Mutating a helical minibinder against a microsporidian trafficking protein

The target was a trafficking protein particle complex subunit from Microsporidia, possibly a single domain of it: MEQDLLVITNLKNELIYQYCAADKEDKKTQLLLLAYASLDIFKEVRAEQTQYFYYSIDKFMYHNVSLLLMPSGYKIVFVHEWKDRDWVFGLLKTIHSIFLKVSSFL

The starting design was an 84-residue minibinder: DKDGEGFLSKEELEEREQFRKIVISFLKSLLEKVREKLKASKDDGDAKEALAKLFEVLKEWYEEFGDDDDDSEELIEEIEELLQ

Here is the predicted structure of the unmutated complex.
């Protein structure tokens, strides 16, 4: 089932990129709301932990929200149903590495 | 084991395909942004360098997983023209 959402946010949690596999707008909105809710949770978790990758920082029904914090303070937020932590980490690391290739030019 | 790649389970194939879809979609989004900058200023060397870097990554992903996008050939030709 391909109901994944991946977003990248800036320091102010404004979206600069969105990928969504969901077909229906109400489902897309639900996934986006989960991503935004996780940013609030991340703010609390960050005060206690200094990790850069968070697998399933939030979970709602069958959805996990995972997050990669970039050194710049930008965040990759991934709403998914994947249970393989290494797969999720590999994906977010790959997105991060691609973003870095052009971040100075955009 | 990579030697047994032709015997991957359905779940493993779906994981590979979804990973590829997300990465390709991101790459295309970035390529489009850089293309727009180059169309606005053809002599932007920083934009050309960024485009070249992204294009090499895109080609690596197409080579490994094949080309499954009907418009990919046209996109490749357009990028090559912008990089000349």

The site was largely hydrophobic, combining a helical face of the target, from W87 to F105, with strand residues including I8, Y17, Y19 and F78. The binder's first helix lay along it, presenting F19, I22, F26 and L30, while its second helix reached the target's I98, K101, V102 and F105. All structures here were modeled, so every effect on binding is a prediction rather than a measurement. Each variant was built on the best design so far, called the current lead, and compared with it.

1. The I22P and L27Y variant, set against the starting design, was predicted to be a far weaker binder. In the first helix, I22 had rested against the target's Y19, F78 and L91; proline lost F78, and the binder settled in a different position. Tyrosine at 27 kept leucine's contact with the target's I98. Proline lacks the amide hydrogen that a helix needs, making it a plausible culprit, but the mutations were not separated. Both were dropped.

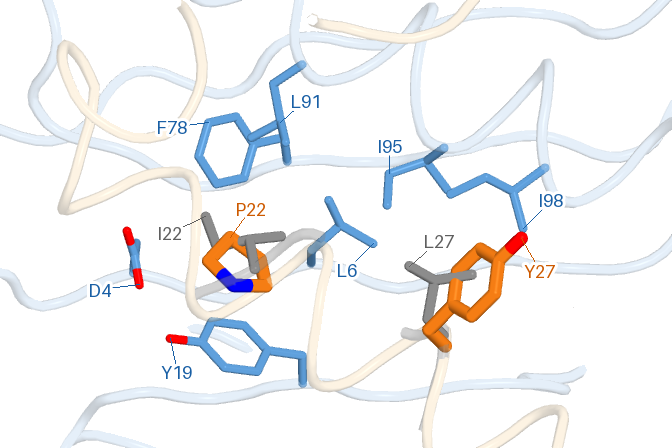
I22P and L27Y near the target's Y19, F78, L91 and I98, with old side chains gray, new ones orange and target residues blue. Dashes in these pictures mark polar contacts in a single prediction; the text follows the consensus of the predictions, so the two can differ.

2. When L30V and K53I were applied, contact with the target was expected to remain about as strong. The shorter valine in the first helix still met the target's V102 but no longer reached L106. In the second helix, K53 had only grazed the target's K101 and F105, whereas isoleucine leaned against K101. The small loss and gain may have canceled, and the starting design remained the current lead.

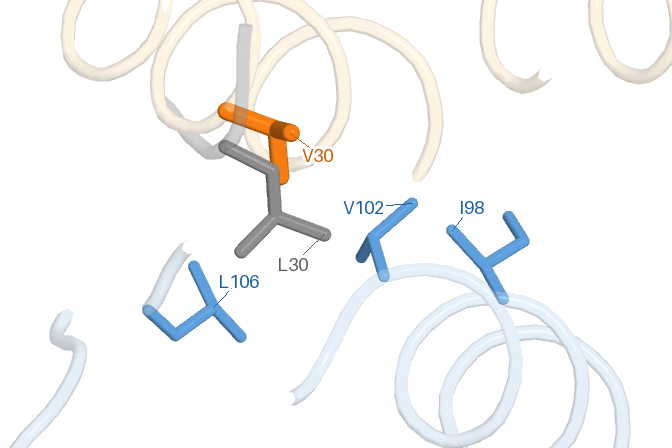
L30V beside the target's I98, V102 and L106.

3. With F19W and L54I, predicted binding weakened. Tryptophan covered the same target residues as phenylalanine, W87, G90 and L91, while the binder's nearby V23 lost the target's T94. In the second helix, isoleucine hardly reached the target's V102, against which L54 had rested. A bulkier ring could have eased the first helix outward, or branching near the backbone could have spoiled the fit at 54. Neither mutation was kept.

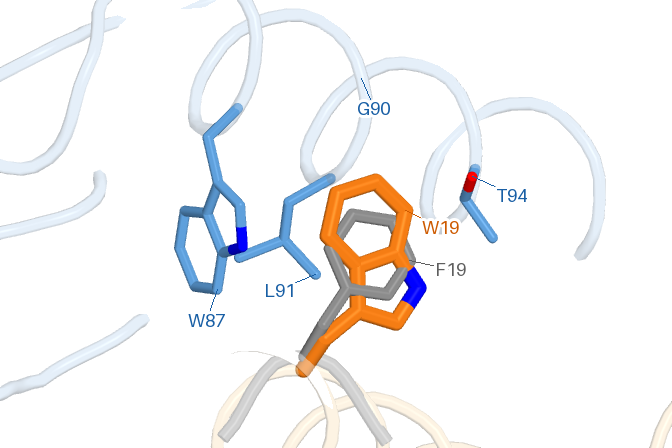
F19W among the target's W87, G90, L91 and T94.

4. The W61F variant was computed to be roughly equivalent to the current lead as a binder. W61, in the second helix, had merely brushed the target's T94, and the smaller phenylalanine made no consistent contact. There was apparently little to lose by exchanging one aromatic ring for another, and tryptophan stayed.

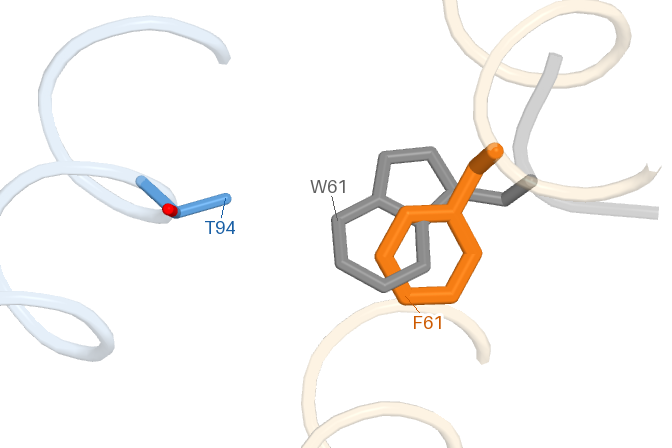
W61F near the target's T94.

5. When E15L and V57T were applied, modeled binding persisted essentially unchanged. At the early end of the first helix's contact surface, leucine kept glutamate's contact with the target's W87 and added W82. In the second helix, the more polar threonine retained the target's K101 but gave up valine's contact with I98. Hydrophobic contact gained in one place may have offset that lost in the other. The pair was not carried forward.

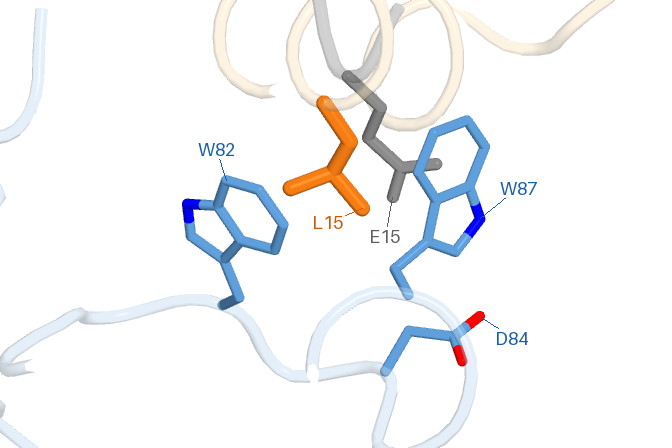
E15L beside the target's W82, D84 and W87.

6. With E15G and Q18S, predicted binding held steady. Glycine had no side chain to lay against the target's W87, but its backbone formed a hydrogen bond to that residue. One turn along, Q18 had hydrogen-bonded to the target's D4 and touched E2 and W87; serine instead bonded to the backbone of M1 and touched W82 and W87. This edge of the site seemed to accept alternative polar contacts. The current lead stood.

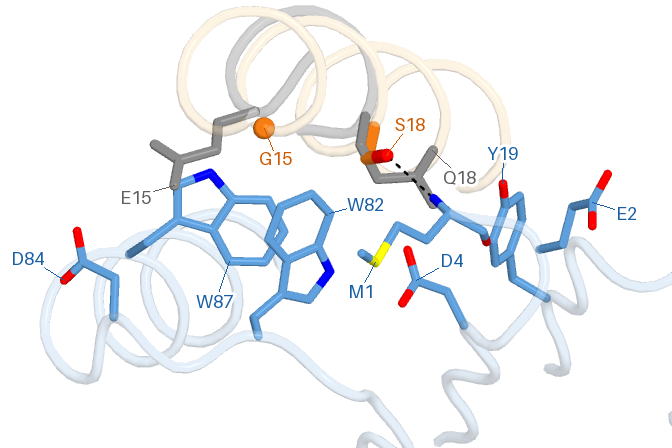
E15G and Q18S near the target's M1, D4, W82 and W87.

7. The E49L variant, set against the current lead, was predicted to be a stronger binder. Position 49, in the second helix, lay against the target's F105 both before and after. The contacts alone therefore did not explain the gain, though a nonpolar leucine is a reasonable improvement on a charged glutamate beside an aromatic ring. This variant became the current lead.

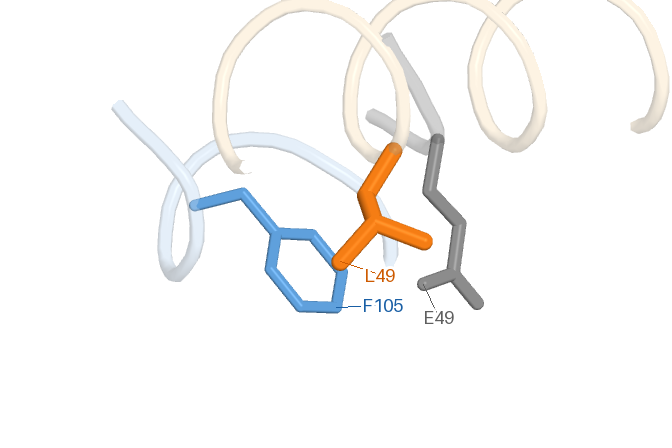
E49L beside the target's F105.

8. When F19H was applied, the interaction was expected to stay about as strong. In the current lead, F19 touched the target's W82, W87, G90 and L91. The smaller, more polar histidine kept only W87 and L91, which suggested that full coverage of this patch was dispensable. Phenylalanine was retained.

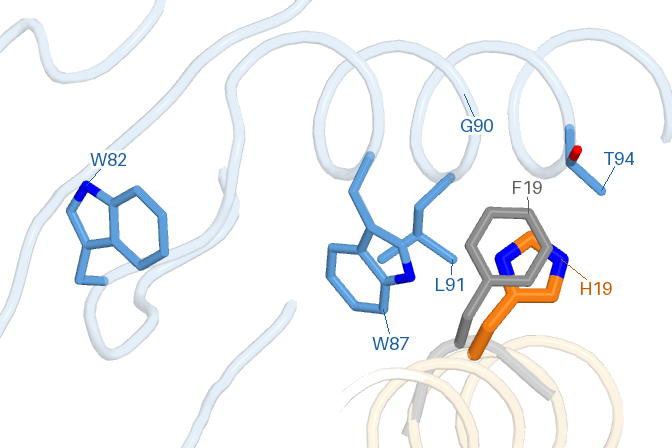
F19H among the target's W82, W87, G90 and L91.

9. With I22A and L54Y, predicted binding weakened sharply. Alanine lost the target's Y19 and F78, keeping L91 and picking up M1. Tyrosine at 54 kept the target's V102, added F105 and hydrogen-bonded to S104. The binder moved, however, and its S25 and F26 both lost their hydrogen bonds to the target's Y17. A cavity at 22, extra bulk at 54, or both could have unseated it, and the variant was discarded.

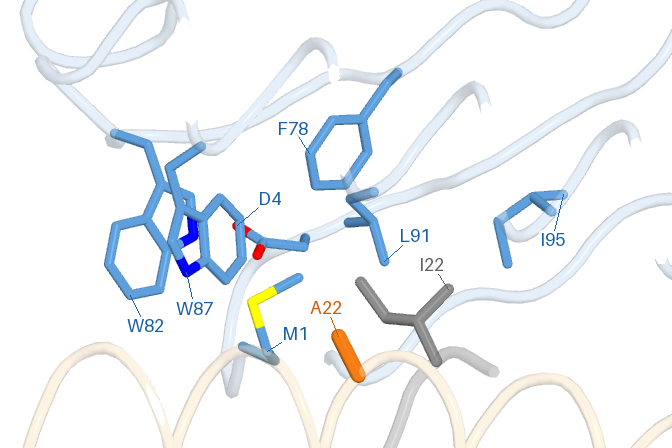
I22A near the target's M1, F78 and L91.

10. The F19L and S25A variant was modeled as about equal in binding to the current lead. Like histidine, leucine at 19 held on to the target's W87 and L91 while releasing W82 and G90. Alanine at 25, in the first helix, still touched the target's Y19 but could not form serine's hydrogen bond to Y17. Neither that bond nor a ring at 19 appeared essential. The current lead was unchanged.

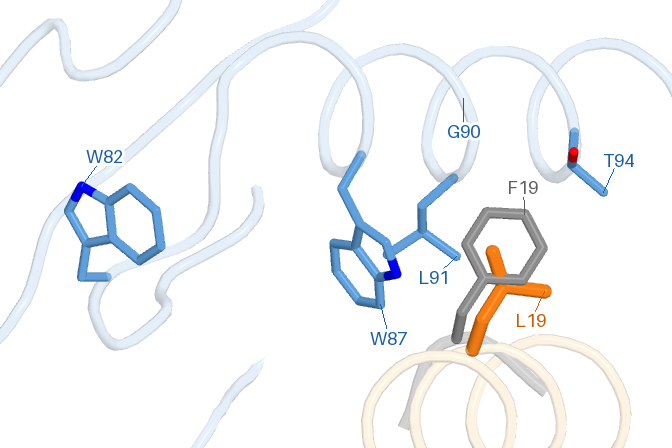
F19L among the target's W82, W87, G90 and L91.

11. When E15K and W61Q were applied, the hold on the target was expected to weaken. In the current lead, E15 touched the target's W82 and hydrogen-bonded to the backbone of K83. Lysine touched W82 and W87, formed a salt bridge with D84 and made a backbone hydrogen bond to W87. Neither tryptophan nor glutamine at 61 consistently reached the target. Although the binder's V34 and A50 lost the target's L106, the contacts gave no clear explanation. Both mutations were dropped.

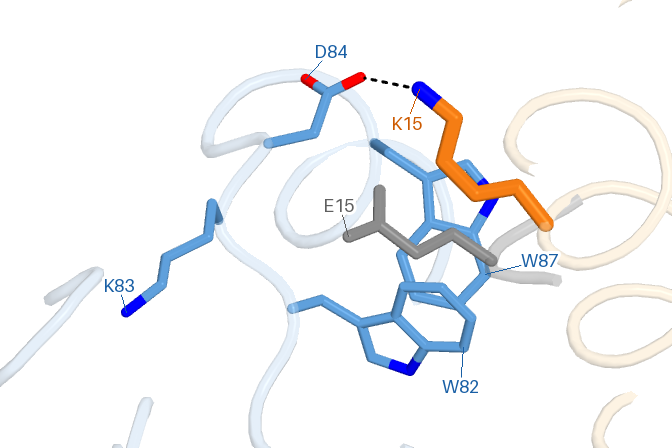
E15K beside the target's W82, K83, D84 and W87.

12. With E15F, predicted binding stayed level. Phenylalanine gave up the hydrogen bond to the target's K83 backbone and lay against W82, D84 and W87. An aromatic ring is a natural partner for tryptophans, but here the broader contact may only have repaid the lost bond. Glutamate remained.

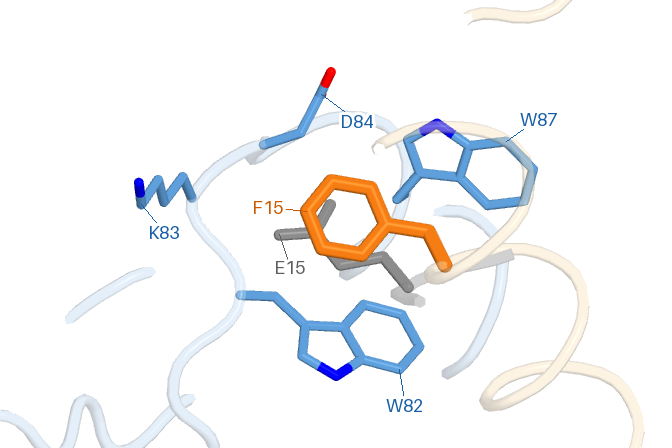
E15F beside the target's W82, K83, D84 and W87.

13. The E15Q and F19V variant was predicted to bind about as well as the current lead. Glutamine touched the target's W82 and W87 without the bond to K83. Valine at 19 also met those tryptophans but fell short of G90 and L91. The binder's Q18 and I22 both gained contact with the target's W82, perhaps compensating for the smaller side chain. Neither mutation was adopted.

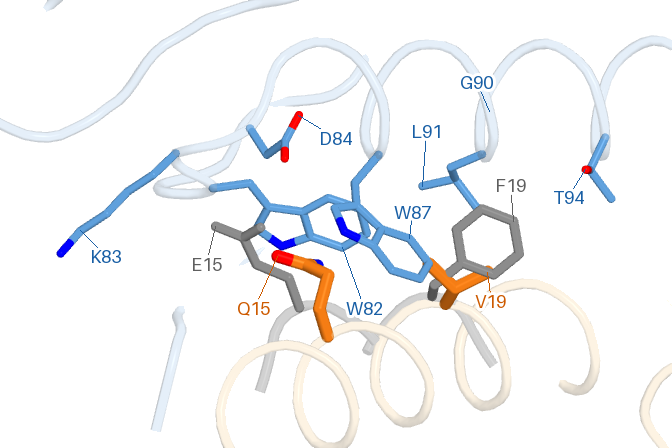
E15Q and F19V near the target's W82, W87, G90 and L91.

14. When E15K was applied alone, computed binding was essentially unchanged. Lysine again replaced the bond to the target's K83 with contact against W82 and W87, but this time its salt bridge went to E2. Since lysine was tolerated by itself, the loss in variant 11 pointed to W61Q or to the combination. Tryptophan at 61 may have supported the binder's own fold, a role that phenylalanine could fill better than glutamine. The current lead was retained.

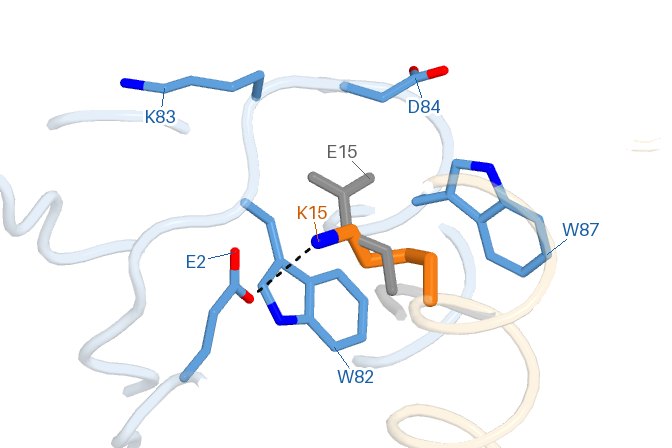
E15K near the target's E2, W82, K83 and W87.

15. With F26Y and L30N, predicted binding improved. In the middle of the first helix, tyrosine preserved phenylalanine's contacts with the target's I8, Y17, I95, I98 and F99, including the backbone hydrogen bond to Y17. Asparagine, like leucine, touched the target's V102. The differences lay elsewhere: the binder's L54 gained the target's F105 and L106, and W61 reached S97, while D46 and L49 lost F105 and V34 lost L106. The second helix may have found a better seat, though neither mutation could be credited alone. Both entered the current lead.

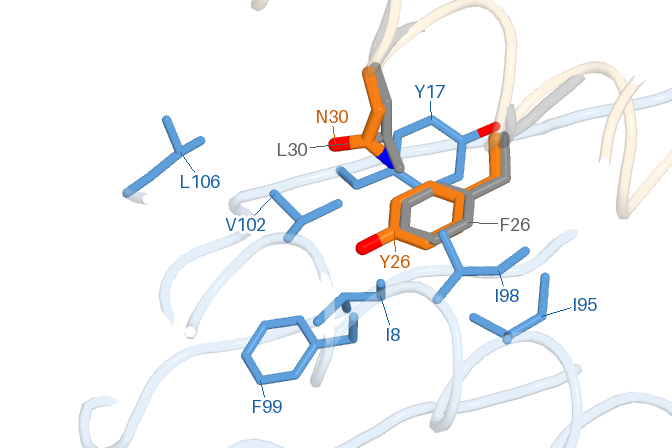
F26Y and L30N among the target's I8, Y17, I95, I98, F99 and V102.

16. The E15F variant, set against this updated lead, was predicted to be a far weaker binder. E15 had rested against the target's W87 and made a backbone hydrogen bond to it. With phenylalanine, the binder could not be placed reliably, leaving no new contacts to interpret. The same mutation had been neutral in variant 12, so its effect may have depended on the residues at 26 and 30, or reflected uncertainty in the modeling. It was not kept.

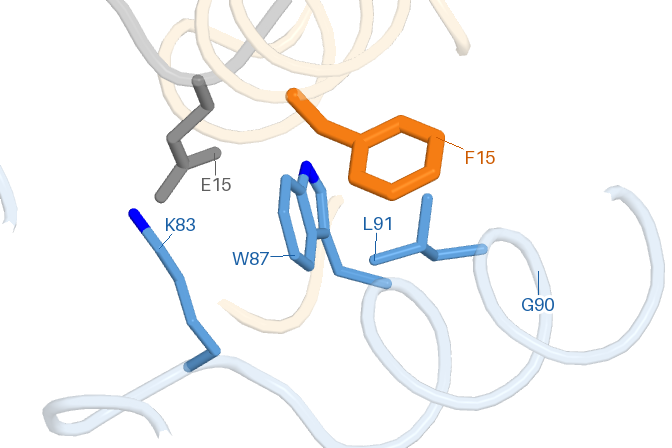
E15F laid onto the earlier design's pose, near the target's K83, W87, G90 and L91.

The best design overall was variant 15, carrying F26Y, L30N and E49L. It was predicted to bind more strongly than the starting design, and its interface was modeled with confidence: DKDGEGFLSKEELEEREQFRKIVISYLKSNLEKVREKLKASKDDGDAKLALAKLFEVLKEWYEEFGDDDDDSEELIEEIEELLQ

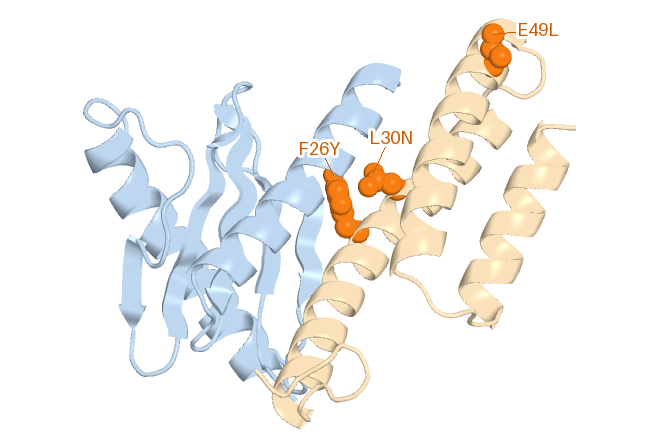
The final complex, with the target pale blue, the binder pale orange and side chains that differ from the start as orange spheres.

For this target, the predictions favored a first helix with an aromatic ring at 26, set among the target's I8, Y17, I95, I98 and F99, and isoleucine at 22 against the target's Y19, F78 and L91. On the second helix they favored leucine at 54, facing the target's V102, F105 and L106, and leucine over glutamate at 49, although its contact with F105 did not persist. Asparagine at 30 was favored together with tyrosine at 26. An aromatic residue at 61 looked worth keeping, and in the final design that tryptophan met the target's S97, I98 and K101.

The region around the target's W87 was more permissive. Binder position 19 accepted histidine, leucine and valine, and position 15 accepted varied side chains in earlier leads, but none brought a predicted gain. The predictions argued against phenylalanine at 15 in the final design, and against proline or alanine at 22, tryptophan at 19, tyrosine at 27, isoleucine or tyrosine at 54, and glutamine at 61. All but the first of these warnings came from paired mutations, so each substitution's own share remained uncertain.